Target, a phage protein from Paenibacillus: MSIDGIEELSNSRLNEIKENVRNLENNRSVSFDEMFNSYFMTRFTNFESIDEFFDRSGFNADTEEDFEAIHREELDAYVAKQTKFDSWEEMVGKATEEYIFKLLGF

Starting design, a 76-residue minibinder: NSARLNAIERNAQRLARKEQDKLIKVAAEKLETIEELLKEAEETDDEEERVELKKEANRAFRELFSFMKRLGIDVN

Predicted complex (target, then binder):
Amino acid sequence: MSIDGIEELSNSRLNEIKENVRNLENNRSVSFDEMFNSYFMTRFTNFESIDEFFDRSGFNADTEEDFEAIHREELDAYVAKQTKFDSWEEMVGKATEEYIFKLLGF
Amino acid sequence: NSARLNAIERNAQRLARKEQDKLIKVAAEKLETIEELLKEAEETDDEEERVELKKEANRAFRELFSFMKRLGIDVN
């Protein structure tokens, strides 16, 4: 799979990755469900799905203002307890990195 | 239930877009460097220079791959 020469693989693979970068630059939507798919959830959390994760949490955050002001610490604590991450932001960051890596063709 | 997830989902989407922008910028910059090196390799008449430029392009590609692999693969 890995080879010493870059000439052939580099040209077609570079064009593929370049096209994928361009597509991502033009389409900035991020799917919550594709980021937190079952493969991610089972590797990093105690749950099989993002729906199960939130069903078991008991969280109720109706607005973004309420979430940021009051419930963020509760979510961070739940994440730290039930996942390999220390915070919600870390969990989202890792999910995004894996999602983008996949979309770029790696 | 749906309202609760909507607020958290929007927060996650905002955080994800910020991370996506960072990752895309790094990838795009590395790709441009690789393309410049390959273009120089194609344009030179000096075989030794062509070989060295291709080696440099290979190193830059491995750096990009290592960067993306570290971020996207469950490897420490």

The binder's first helix runs along a hydrophobic stretch of the target that includes F32, F54, F67, W88 and V92, bordered by acidic E64, E68 and E97. Farther along, it reaches target L24, I17 and L14, while the second helix meets target F101, L104 and F106. All structures and binding effects described here are computed, not measured. Edits always name binder residues, and each candidate is compared with the working design, the best one so far.

The first candidate is A16S+D21E. A16 rests against target V30, M35 and T96, and D21 forms a salt bridge with target R28. Predicted binding is about the same, so the starting design stays. Serine adds a hydrogen bond to target T96 and glutamate keeps the bridge, so an extra hydrogen bond need not bring a gain.

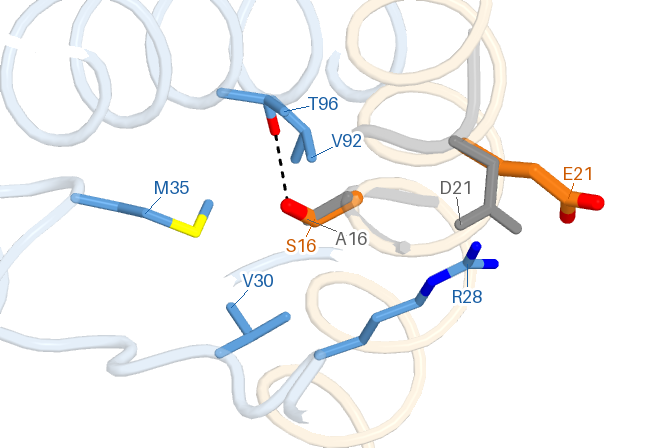
A16S+D21E near target R28, V30 and T96, with old side chains in gray, new ones in orange and target residues in blue. Throughout, dashed lines are the polar contacts of just the one model drawn; the discussion ignores those that don't recur across predictions.

In S2R+I24V, S2 has no stable partner, while I24 lies against target L24 and E25. This candidate is predicted to bind better and becomes the working design. R2 forms salt bridges with target D33 and D51, valine keeps both of isoleucine's neighbors, and binder Q20 gains hydrogen bonds to the backbone of target L24 and N27. The new charge pairing is a plausible cause, though the edits are not tested apart.

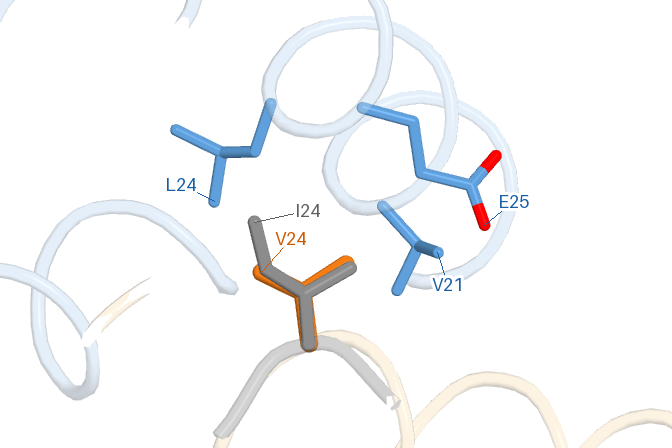
I24V beside target V21, L24 and E25.

Next comes V24E+F61Y+I73V. V24 touches target L24 and E25, F61 sits among target E7, E8, L9 and I17, and I73 grazes target K94. Predicted binding is worse. Y61 hydrogen-bonds to target R13 and reaches F106 but leaves E7 and E8, while V73 changes little. Binder E24 puts a negative charge beside target E25, which may be unfavorable.

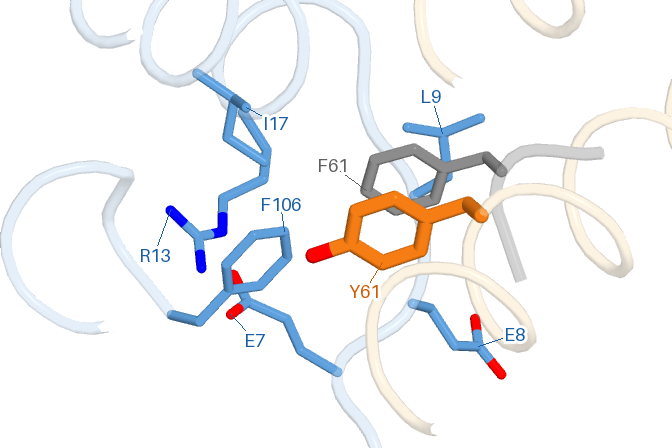
F61Y among target E7, E8, L9, R13, I17 and F106.

V24A+F61L+D74L revisits two of those positions and replaces D74, which pairs with target R43. The candidate is predicted to bind far worse. A24 hardly reaches the target, L61 retains only target L9, and L74 cannot make the salt bridge. All three edits give up contacts, so the loss may be shared.

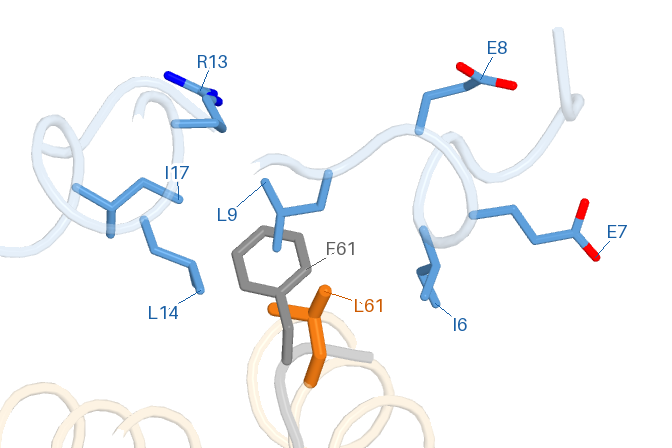
F61L with target L9, I17 and neighboring residues.

R4I+R10N+Q13T replaces three polar residues. R4 bonds to the backbone around target F59 and pairs with D55, R10 pairs with target E64, and Q13 bonds to the backbone of target V30. Predicted binding hardly changes, and the edits are dropped. I4 settles against target A61 and H71, while N10 and T13 have no lasting partners. The lost bonds may be worth little because water competes for them, or the new packing may compensate.

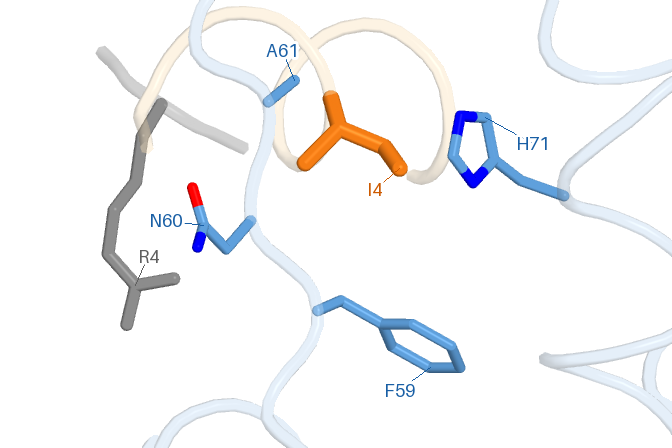
R4I near target F59, N60, A61 and H71, with the old binder laid onto the new pose.

In L15I+A16H+M68I, L15 contacts target E89 and V92, A16 faces target V30, M35 and T96, and M68 touches target F101 and F106. The model predicts better binding, and all three edits are carried forward. I15 keeps the same partners. H16 hydrogen-bonds to target T96, as serine did, but also reaches Y99. I68 trades target F101 for I17 and L104 while holding F106. Fuller packing at 16 and 68 could explain the gain.

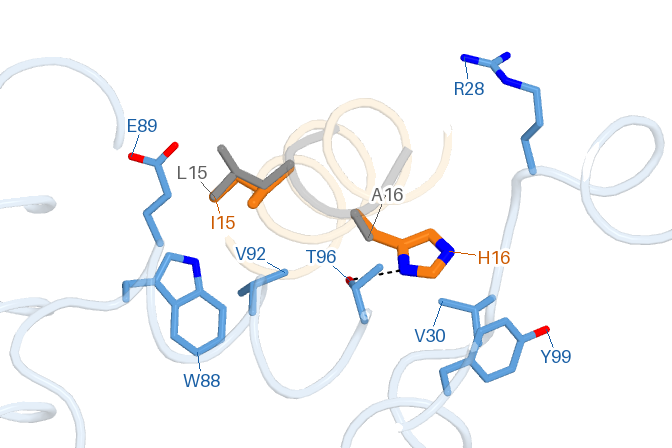
A16H and L15I beside target V30, E89, V92, T96 and Y99.

R10E+Q20N reverses the charge facing target E64 and shortens Q20, which touches target I100 and bonds to the backbone of L24 and N27. Predicted binding stays level, and the working design stands. E10 has no regular partner, and N20 loses only the bond to target N27. The bridge from position 10 again appears dispensable.

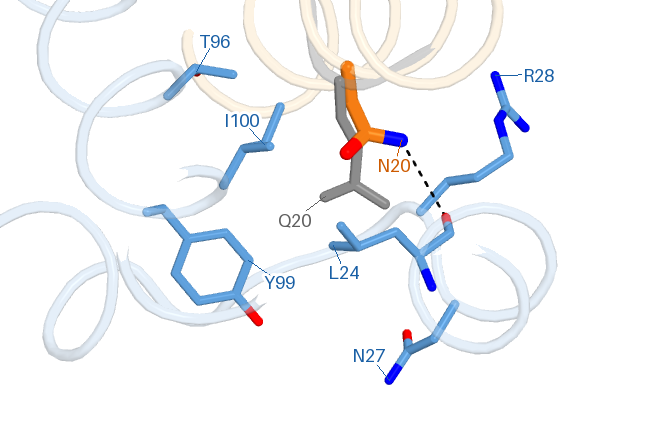
Q20N near target L24, N27 and I100.

A7G+K69L changes two residues in faint contact, A7 with target A61, T63, E64 and F67, and K69 with target G5 and F101. The pair is predicted to bind better and joins the working design. G7 makes a backbone-to-backbone hydrogen bond with target A61, binder N11 gains a bond to target E64, and L69 lies against target F106. Glycine usually costs helix stability, but here it may allow a closer fit, while leucine offers the aromatic ring a nonpolar partner.

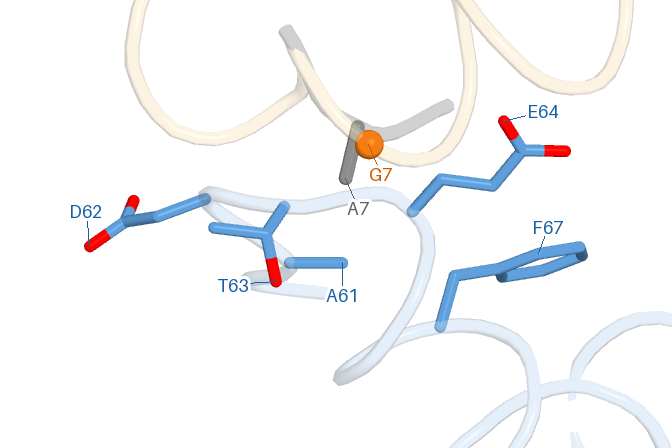
A7G beside target A61, D62, T63, E64 and F67.

With E9M+I68V, the residues replaced are E9, against target F32, and I68, among target I17, L104 and F106. Binding is predicted to be far worse. M9 still touches target F32. V68 contacts target F101 instead of I17, and binder L69 loses target F106. The shorter side chain may unsettle this hydrophobic cluster, although E9M could contribute.

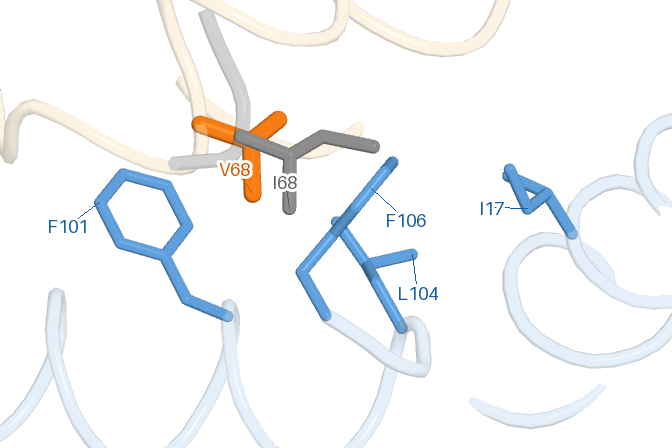
I68V among target I17, F101, L104 and F106.

The next candidate is I8T+R62M+R70H. I8 nestles among target F54, A61, F67, L75 and W88, R62 pairs with target E8, and R70 brushes target K94. It is predicted to bind worse. T8 gains target F59 but loses A61 and L75, M62 swaps the salt bridge for contact with target I6, and H70 bonds to target E97. A hydroxyl in so nonpolar a pocket is one likely cost.

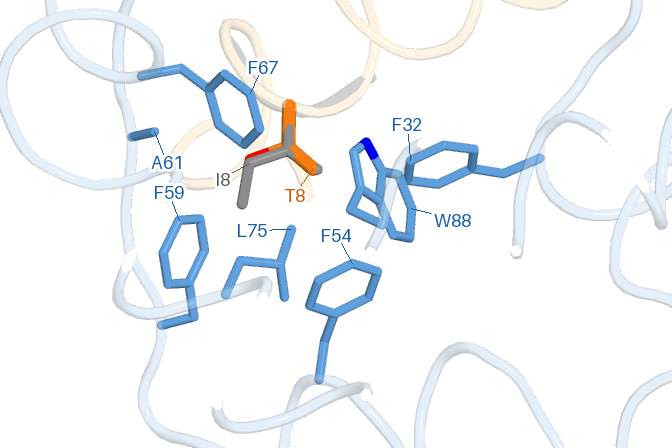
I8T among target F54, F59, A61, F67, L75 and W88.

R14K+R17F+E35L alters R14, which bridges to target E64 and E68, R17, which lies against the like-charged target R28, and E35, which pairs with target K18. The prediction is essentially unchanged, so none is kept. K14 holds only target E64, F17 spreads over target R28, S29 and V30, and L35 touches target K18 without a charge pair. Added packing and less repulsion may offset the lost bridges.

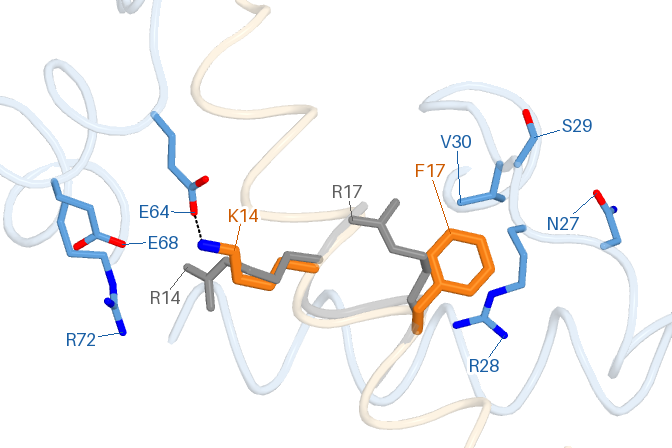
R17F and R14K near target R28, S29, V30, E64 and E68.

In A3R+I68L, A3 only skims target D62, and I68 contacts target I17, L104 and F106. Worse binding is predicted. R3 forms no salt bridge with target D62, and L68 shifts to target F101 and F106, leaving I17 and L104. Leucine is the same size as isoleucine, so branching and shape probably matter here.

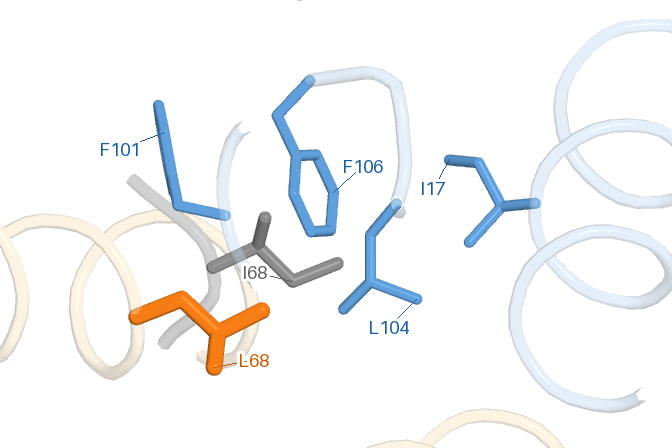
I68L among target I17, F101, L104 and F106.

G7A+L23M+L69E changes G7, bonded to the backbone of target A61, L23, against target E97, and L69, against target F106. This combination is predicted to bind far worse. A7 keeps the backbone bond and adds packing, but binder N11 loses target E64 and binder R14 loses target E68. M23 adds target I100, while E69 drops out of contact. The methyl group may disturb the neighboring polar bonds, and glutamate is probably a poor match for target F106.

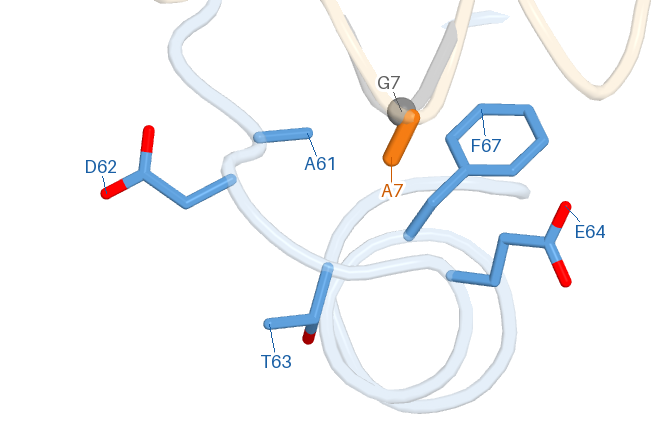
G7A beside target A61, T63, E64 and F67.

D21M+E35A replaces the acids paired with target R28 and K18. Predicted binding weakens, and neither new side chain keeps a partner. Glutamate at 21 and leucine at 35, both in candidates that held level, preserved contact, which suggests that abandoning these basic residues is the cost.

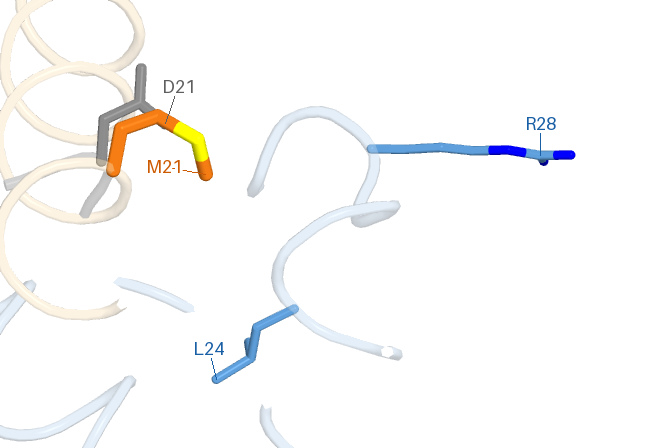
D21M near target L24 and R28.

In R2K+N58F+G72Y, R2 touches target F32 and bridges to D33 and D51, N58 grazes target E8 and L9, and G72 lies loosely near target K94 and F101. The candidate is predicted to bind worse. F58 reaches target M1, I6 and L9, and Y72 meets target Y39 and F101, but K2 holds none of arginine's partners. Arginine's broad charged group may span the two acids better, and the new rings may displace neighbors, since binder F61 and F65 both lose target E7.

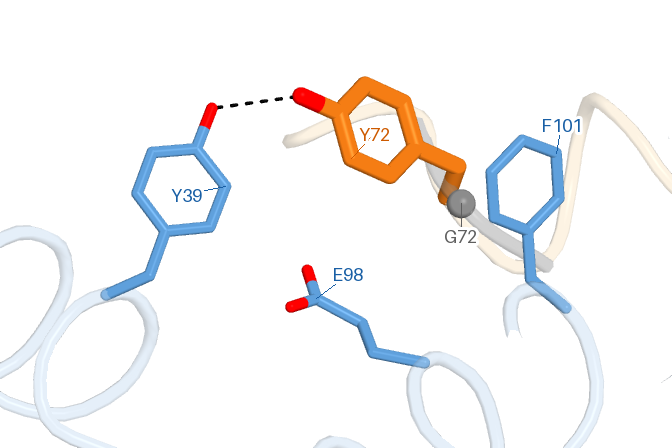
G72Y near target Y39, E98 and F101.

I8L+E19Y changes I8, in the pocket lined by target F54, F67 and W88, and E19, which touches target T96 near the like-charged E97. The result is far worse predicted binding. L8 loses only target A61, and Y19 sheds the repulsion and touches target G93 and T96. The pocket may prefer isoleucine's shape, or tyrosine may be too bulky, but these contacts do not explain so large a drop.

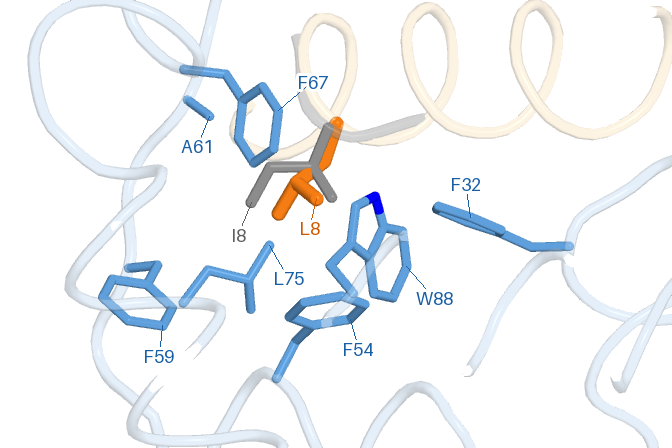
I8L among target F54, A61, F67, L75 and W88.

The best design overall carries S2R+A7G+L15I+A16H+I24V+M68I+K69L. It is predicted to bind far better than the start, with a confidently modelled interface.

Final design: NRARLNGIERNAQRIHRKEQDKLVKVAAEKLETIEELLKEAEETDDEEERVELKKEANRAFRELFSFILRLGIDVN

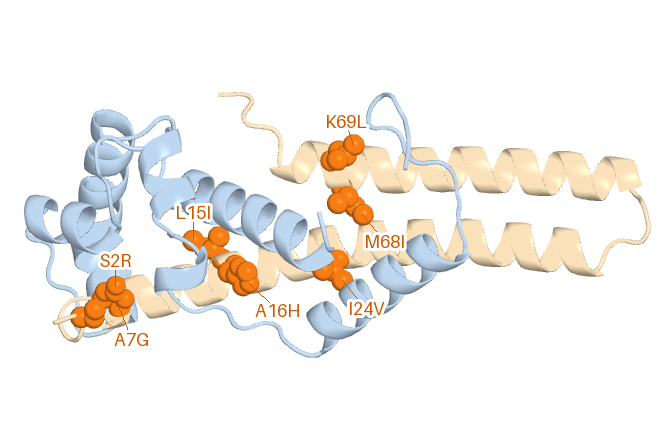
The final complex, with the target in pale blue, the binder in pale orange and side chains that differ from the start as orange spheres.

For this target, the predictions favor closely fitted hydrophobic side chains: I8 in the pocket of target F54, F67 and W88, F61 against target L9 and I17, and I68 and L69 around target F106. Along the first helix they favor glycine at 7 beside the target backbone, isoleucine at 15 against target V92, histidine at 16 reaching target T96 and Y99, and valine at 24. The charges to keep are arginine at 2 for target D33 and D51 and an acid at 21 for target R28, along with a side chain at 35 long enough to reach target K18. Positions 4, 10 and 13 look more tolerant.

The predictions argue against shrinking or reshaping the side chains at 8, 61 and 68, placing acids at 24 or 69, and adding bulk merely to make more contacts. Because every candidate combines edits, these preferences are inferences, strongest where several candidates agree.